Substitutions in a nanobody designed against Cys-tRNA(Pro)/Cys-tRNA(Cys) deacylase

The target is Cys-tRNA(Pro)/Cys-tRNA(Cys) deacylase: MSRTTVATLALAKAGIAFSACPYDYDPDAPRIGLQAAEALGRSPDQVFKTLMAEVDGKPVCVVVPSDREVSMKKLAAAFGGKSAQMMKPADAERLTGFKVGGISPFGQRRTVPTAMDETAELFEELLINGGQRGLLVGLKPADAVRAAQMRLVDLVA

The starting nanobody, numbered sequentially along its chain, is: EVQVVESGGGLVQPGGSLRLSCAASGFTSSFRIHPMGWYRQAPGNQHERVAIITSDGTTDYPDSVKGRFTISRDNAKNTGYLQMNSLKSEDTAVYYCATAIRRGGSRSKIYWGQGTQVTVSS

This is the structural model for those sequences.
């Protein structure tokens, strides 16, 4: 099975070291957001999920620990906006070029402002979606910030 | 120069309590700690994160300590705390604090303390 995706190609093109971390994706898992951490035997606070949202109607990318929820208030404030809401799945897929459950902040079809939760800085390595269901990439927080020009800010509820 | 120093470790009986402190110093007067975490390492093991607190006070813990450990902080003193209750022998480890100190914009640098020993034995 190929582990090459638009996201892994974007990281490679940027000269960023990463490791491929495949796992068996189950769309019917009772806790879909936590299945990667469980399958890979990694702490859920080190495995980050990638979500698409809107701040005052403008799309943004949000990267937070898989066991946490995004605060819409903090997200809006992070981008100087008044309100935020999660993007509908179909819109997220259309905008990013990825399927839900496989959305990566790396290599999205359109570049959008991206924020990552500040707790990322407490780890030597983060696991972030690698651009397809059942694939994460492991990389240093500073490299993730550089690859997607992320801002680090408190985003969790 | 930035320093992070743990204190409050020691020898305690099972079921006992300890309160660890993590004092951060050597940065500008406008600095504030966040995020902050507590980690531990027993001989032969990797670091395990036992508590984290974000800038707005949100906390999280792994199941191994949830309900027994409480992280808190005093931003005016640049000091974090770990209250450890109902201690067990498996909690014996060197405890480290780590904090991200803002350097400007969205960038932060992580500072680790030298560690403080906690020993739980009867």
């Amino acid at each position: 099975m190929s582990r090459t995706t638009v996201a892994t190609l974007a990281l490679a093109k940027a000269g960023i070291a990463f490791s491929a971390c495949p796992y068996d994706y189950d769309p019917d898992a009772p806790r879909i957001g936590l299945q990667a951490a469980e399958a890979l035997g990694r702490s859920p606070d080190q495995v980050f999920k990638t979500l698409m949202a809107e701040v005052d109607g403008k799309p943004v990318c949000v990267v937070v620990p898989s066991d946490r929820e995004v605060s819409m208030k903090k997200l809006a404030a992070a981008f100087g906006g008044k309100s935020a809401q999660m993007m509908k799945p179909a819109d997220a897929e259309r905008l990013t070029g990825f399927k839900v459950g496989g959305i990566s902040p790396f290599g999205q079809r359109r570049t959008v402002p991206t924020a990552m939760d500040e707790t990322a800085e407490l780890f030597e390595e983060l696991l972030i979606n690698g651009g397809q269901r059942g694939l994460l990439v492991g990389l240093k927080p500073a490299d993730a910030v550089r690859a997607a020009q992320m801002r680090l800010v408190d985003l969790v509820a | 120069e930035v320093q992070v120093v743990e204190s409050g470790g020691g020898l305690v009986q099972p079921g006992g309590s300890l309160r660890l402190s993590c004092a951060a110093s050597g940065f500008t007067s406008s600095f504030r700690i966040h995020p902050m975490g507590w980690y531990r390492q027993a001989p032969g093991n990797q670091h395990e994160r036992v508590a984290i607190i974000t800038s707005d006070g949100t906390t999280d813990y792994p199941d191994s300590v949830k309900g027994r450990f409480t992280i808190s902080r005093d931003n005016a003193k640049n000091t974090g705390y770990l209250q450890m209750n109902s201690l067990k022998s498996e909690d014996t480890a060197v405890y480290y604090c780590a904090t991200a100190i803002r350097r400007g914009g969205s960038r932060s640098k992580i500072y680790w303390g030298q560690g403080t020993q906690v020993t739980v034995s009867s």

All structures and outcomes below are computed from a structural model and, though plausible, have not been checked by experiment.

Step 1 makes the substitution T58S in CDR2. The starting design cannot be placed reliably on the target, so Thr58, like the rest of the binder, has no assignable partners. The change is disfavored by the calculation, and the starting sequence remains the working design. Serine keeps the hydroxyl and loses a methyl group, but the placement is still uncertain and no contact explains the result.

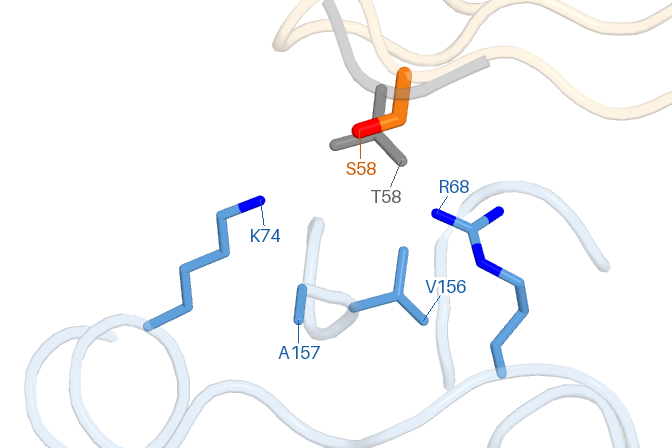
T58S with target Arg68, Lys74, Val156 and Ala157; close-ups show the old side chain in gray, the new one in orange and target residues in blue. Only one of the repeated predictions is pictured each time, with dashes for its possible hydrogen bonds; the description keeps to bonds found in a majority of the models.

Step 2, S55N/S106V, replaces two binder serines, giving CDR2 an amide and CDR3 a branched nonpolar side chain. The calculation disfavors the pair. With no dependable model of the complex, the loss cannot be traced to either loop.

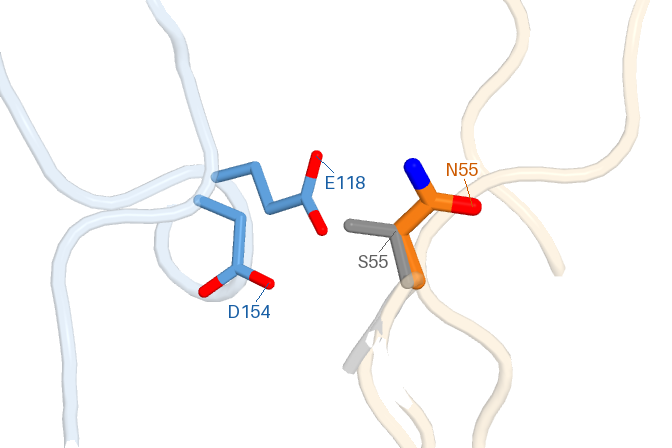
S55N with target Glu118 and Asp154.

Step 3, A98Y, exchanges the methyl group of binder Ala98, at the base of CDR3, for a phenolic side chain. It is disfavored, and the binding mode stays undefined. A ring may be hard to accommodate where the loop leaves the framework, although no contacts are available to support this.

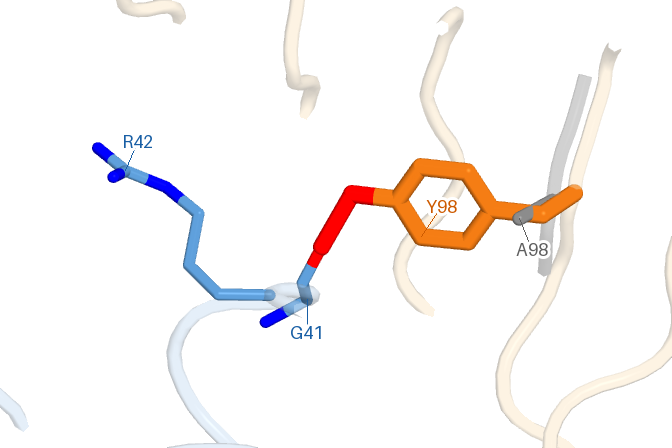
A98Y with target Gly41 and Arg42, the old binder superposed on the new pose.

In step 4, S55G removes the side chain of binder Ser55 in CDR2. This substitution is disfavored by the calculation and yields no trustworthy orientation. Both replacements tried so far at this position remove the hydroxyl, which suggests, weakly, that the group is useful.

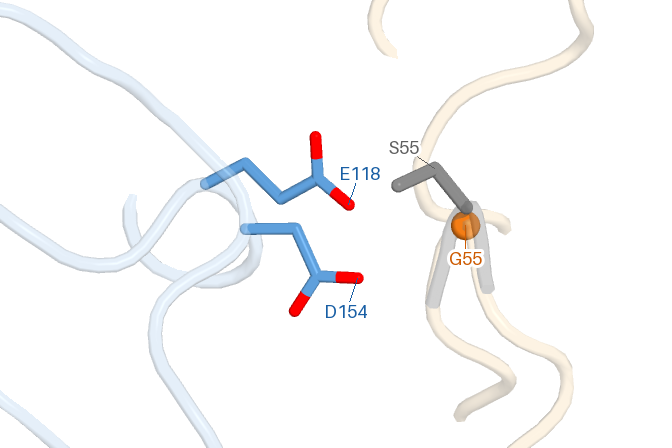
S55G with target Glu118 and Asp154.

Step 5, P35S/D56G, replaces binder Pro35 in CDR1 with a serine and removes the acidic side chain of Asp56 in CDR2. The calculation disfavors the combination. Both substitutions would give the backbone more freedom, but their separate effects are unknown and the interface remains unresolved.

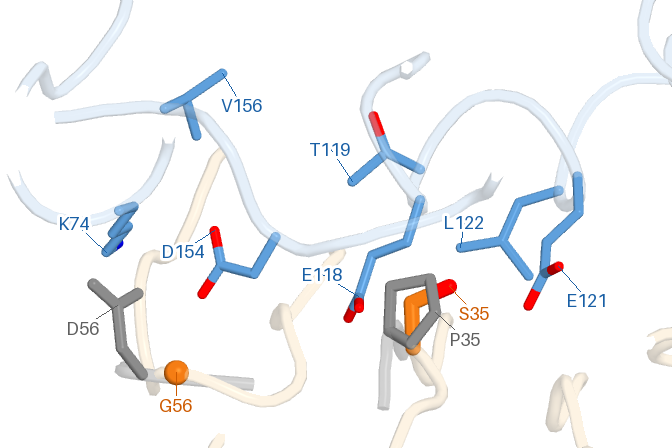
P35S/D56G with target Lys74, Glu118, Thr119, Glu121, Leu122, Asp154 and Val156.

Step 6, P35F/S55H, puts aromatic rings in place of binder Pro35 and Ser55. The variant is disfavored relative to the working design. Added bulk in either loop could be responsible, but the model is too uncertain to show a clash.

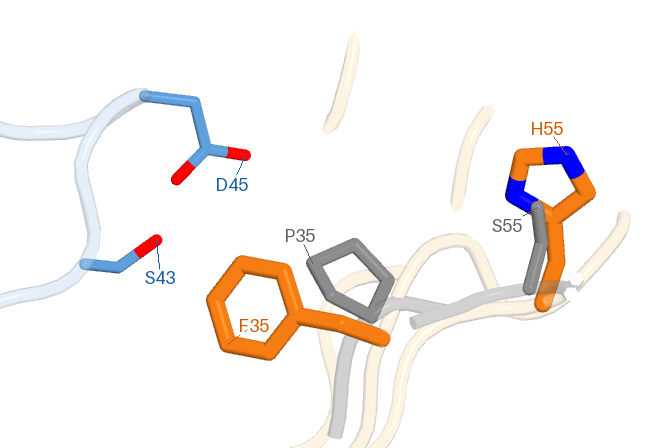
P35F/S55H with target Ser43 and Asp45, the old binder superposed on the new pose.

Step 7, T54I/D60I, makes CDR2 more hydrophobic by replacing the hydroxyl-bearing Thr54 and the acidic Asp60 with isoleucines. The calculation disfavors it. Neither new side chain can form hydrogen bonds, a possible cost, though neither can be located against the target with confidence.

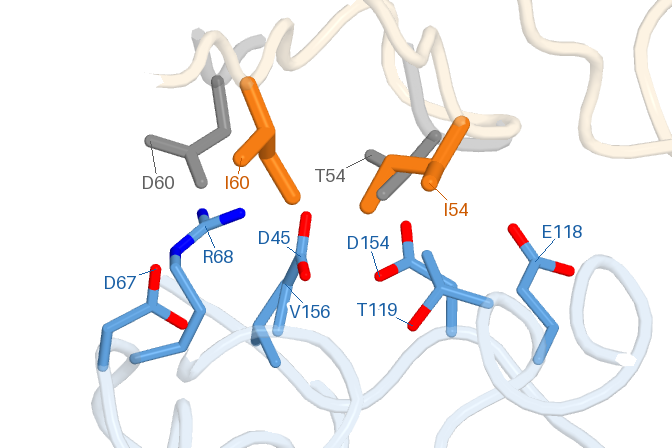
T54I/D60I with target Asp45, Asp67, Arg68, Glu118, Thr119, Asp154 and Val156.

In step 8, S55D/I110L adds a negative charge to CDR2 and shifts the branch point of a nonpolar side chain in CDR3. This pair is disfavored by the calculation. The nanobody still has no settled position, so the cause is open.

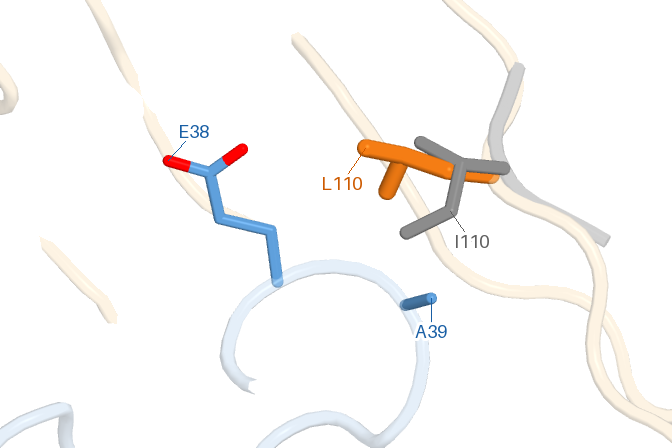
I110L with target Glu38 and Ala39, the old binder superposed on the new pose.

Step 9, D56F/I110Y, places large aromatic residues at binder Asp56 in CDR2 and Ile110 in CDR3. The result is disfavored. Such rings often supply buried surface in antibody interfaces, but here they produce no well-defined complex.

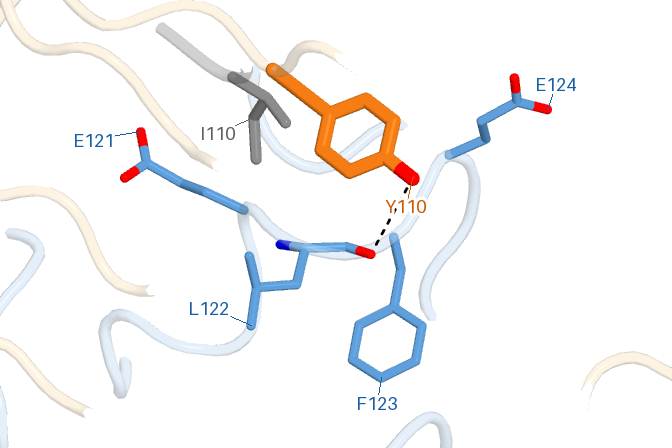
I110Y with target Glu121, Leu122, Phe123 and Glu124.

Step 10, S108K, trades a small polar residue in CDR3 for a long, positively charged one. The lysine is disfavored by the calculation. The extra charge does not settle the binder on the target, and the reason for the loss is unclear.

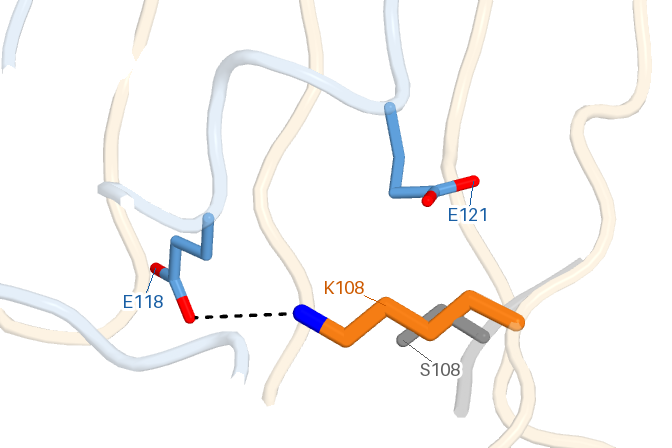
S108K with target Glu118 and Glu121.

Step 11, T54Y, retains a hydroxyl at binder position 54 but carries it much farther from the CDR2 backbone. The calculation disfavors the tyrosine, whose contacts cannot be assigned. Together with step 7, this is compatible with a preference for a short polar side chain.

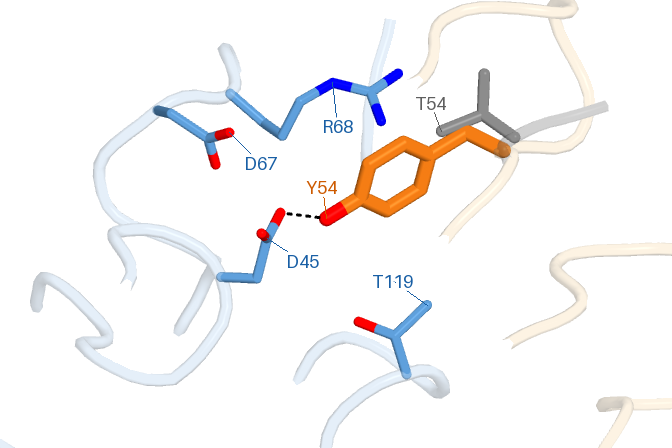
T54Y with target Asp45, Asp67, Arg68 and Thr119, the old binder superposed on the new pose.

In step 12, I110M replaces the branched Ile110 of CDR3 with a flexible, unbranched methionine. It is disfavored, and the geometry of the complex remains in doubt. Leucine and tyrosine at this position also belong to disfavored variants, so the shape of isoleucine may matter, although only methionine is tested alone.

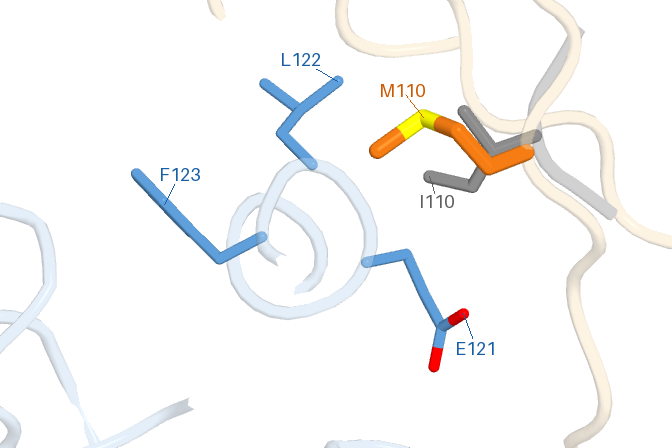
I110M with target Glu121, Leu122 and Phe123.

Step 13, D56G/T58S, trims two nearby CDR2 side chains, neither of which has known partners in the starting design. The calculation favors the pair, which is carried forward as the new working design. The nanobody now adopts a defined position. The backbone of its Gly56 hydrogen-bonds to target Asp154, while its Ser58 hydrogen-bonds to the backbone of target Val156 and Ala157 and rests against Val156.

Removing binder Asp56 plausibly relieves repulsion from target Asp154, and the smaller residues may let the loop approach the end of the target chain. The benefit appears to depend on the combination, since T58S is disfavored alone and D56G is disfavored alongside P35S. D56G is not tested by itself, however, so its share cannot be separated.

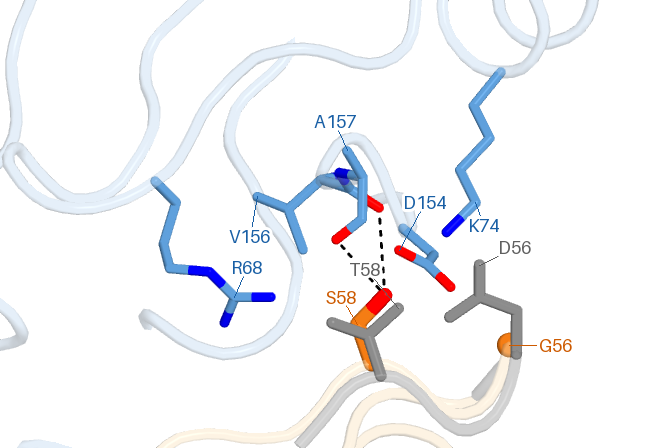
D56G/T58S with target Arg68, Lys74, Asp154, Val156 and Ala157.

Step 14, R107K/S108R, alters adjacent residues of CDR3. In the working design, binder Arg107 only grazes target Ala142, and binder Ser108 hydrogen-bonds to target Glu121. The variant is disfavored by the calculation and can no longer be placed reliably. Arginine might be expected to pair with the glutamate, but this result and that of S108K suggest that a long basic side chain fits poorly at position 108. A contribution from Lys107 cannot be excluded.

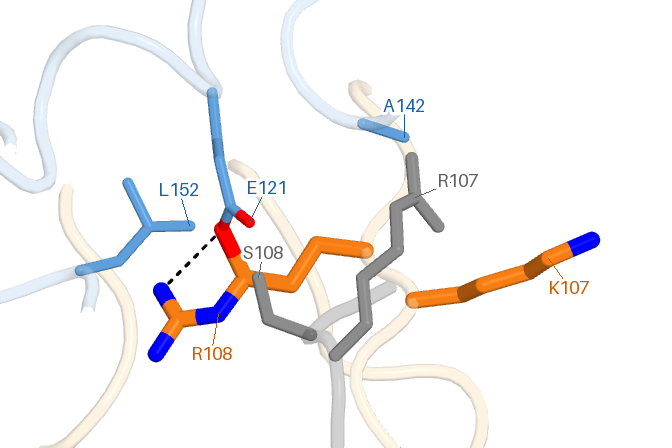
R107K/S108R with target Glu121, Ala142 and Leu152.

Step 15, T54H/S58L, replaces two hydroxyl-bearing residues in CDR2. Binder Thr54 lies against target Asp154 and hydrogen-bonds to it, and binder Ser58 bonds to the backbone of target Val156 and Ala157. The calculation disfavors the change, and the defined binding mode is lost. Leucine cannot reproduce the side-chain hydrogen bonds of serine, and histidine may be too large to meet Asp154 as threonine does. Either could account for the result.

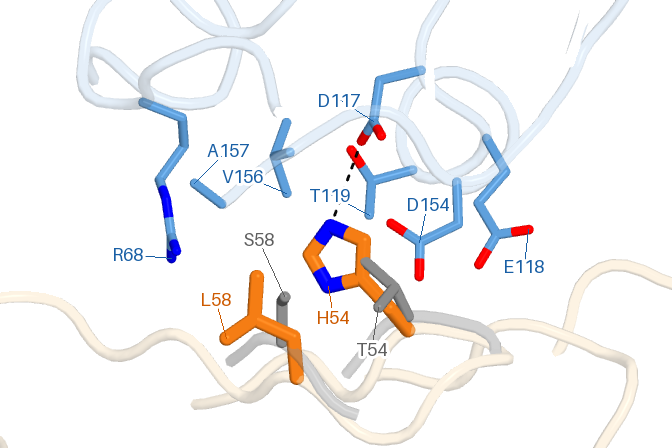
T54H/S58L with target Arg68, Asp117, Glu118, Thr119, Asp154, Val156 and Ala157.

In step 16, G56D/A100L restores the original aspartate in CDR2 and enlarges a CDR3 side chain. Beforehand, the backbone of binder Gly56 bonds to target Asp154, and binder Ala100 sits against target Glu121. This pair is strongly disfavored, leaving no dependable interface. A carboxylate returned to the vicinity of Asp154 is a likely cause, in keeping with step 13, but leucine may also crowd Glu121 where a methyl group fits.

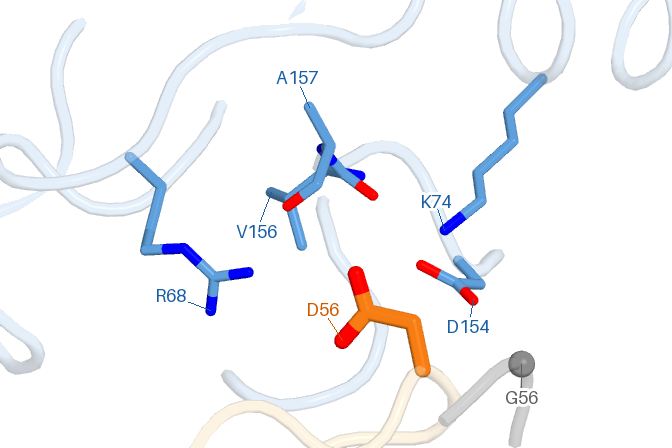
G56D with target Arg68, Lys74, Asp154, Val156 and Ala157.

Step 17, R107V, puts a short nonpolar residue in place of binder Arg107, which makes only marginal contact with target Ala142. The calculation strongly favors this substitution, and it joins D56G and T58S in the working design. Val107 nestles against Ala142 and Val145, a small hydrophobic patch on a target helix that probably suits a compact side chain better than a long charged one. Elsewhere in CDR3, Arg102 gains a salt bridge to target Glu118 and packing against target Glu121. Part of the benefit may therefore come from better seating of the whole loop.

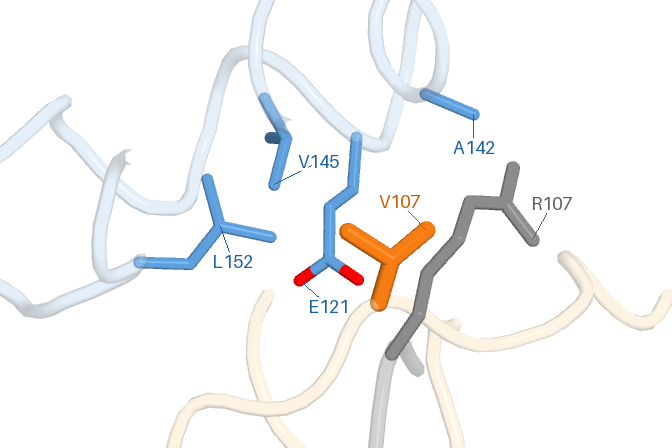
R107V with target Glu121, Ala142, Val145 and Leu152.

Step 18, G105P/S108G, restricts the CDR3 backbone at one position and frees it at another. In the working design, binder Gly105 just brushes target Leu152, and binder Ser108 now has only slight contact with target Glu121. The pair is favored by the calculation and is retained. Pro105 lays its ring against target Arg151 and forms a main-chain hydrogen bond with the backbone of Leu152, both in a target strand. The backbone of Gly108 bonds to target Glu121, and binder Arg102 gains a hydrogen bond to the backbone of target Leu152.

Proline may hold the loop in a shape that matches the strand, while glycine may allow a closer approach to Glu121, consistent with the poor showing of lysine and arginine at position 108. Neither substitution is tested alone, so the gain belongs to the pair.

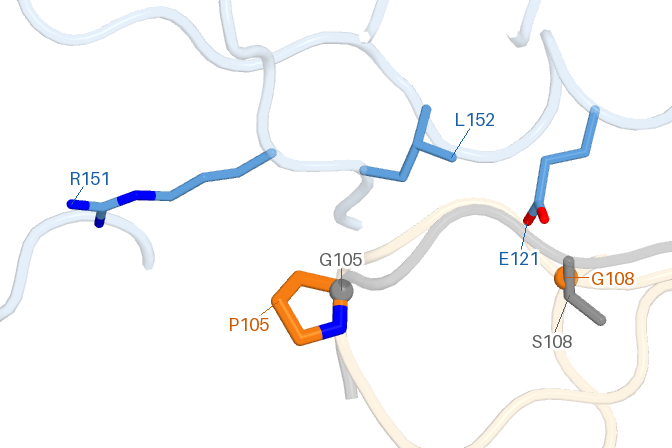
G105P/S108G with target Glu121, Arg151 and Leu152.

The best design overall carries D56G/T58S/G105P/R107V/S108G. The calculation strongly favors it over the starting nanobody, although its interface is predicted with only moderate confidence. Its sequence is: EVQVVESGGGLVQPGGSLRLSCAASGFTSSFRIHPMGWYRQAPGNQHERVAIITSGGSTDYPDSVKGRFTISRDNAKNTGYLQMNSLKSEDTAVYYCATAIRRGPSVGKIYWGQGTQVTVSS

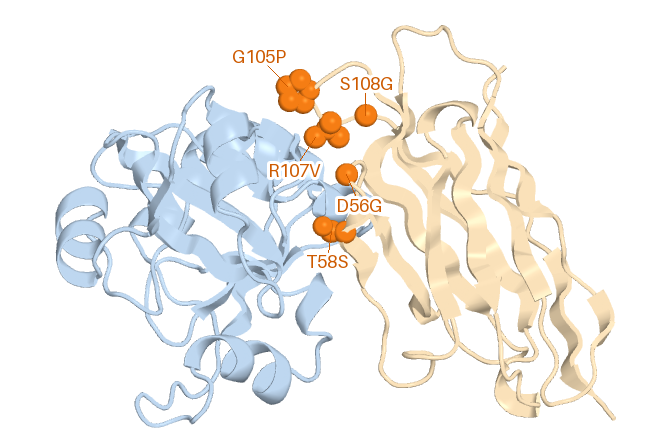
The final complex, with the target in pale blue, the binder in pale orange and the side chains that differ from the start as orange spheres.

Against this target, the predictions favor a CDR2 with small, uncharged residues facing target Glu118, Asp154 and the end of the chain. Binder Thr54 and Ser55 offer hydroxyls to Asp154 and Glu118, respectively, and Gly56 reaches Asp154 through its backbone. In the final model, binder Ser58 hydrogen-bonds to target Lys74 and the backbone of Val156.

In CDR3, the predictions favor a compact hydrophobic residue at position 107, against target Ala142, Val145 and Leu152, which is the clearest gain from a single substitution. They also favor proline at 105 together with glycine at 108, both making backbone hydrogen bonds. Positive charge is supplied by binder Arg102, which forms salt bridges to target Glu118 and Glu121, and by framework Arg49, which pairs with target Asp45, though neither arginine is varied. Modest nonpolar side chains add packing, with binder Pro35 and Ile52 against target Thr119 and Leu122, and binder Ala100 and Ile110 against target Glu121.

The predictions argue against an acidic residue at binder position 56, bulky residues at 54, 55, 58 and 98, loss of the Ser55 hydroxyl, replacement of Ile110, and long basic side chains at 107 and 108. Several of these cautions rest on paired substitutions or poorly defined complexes and are correspondingly tentative.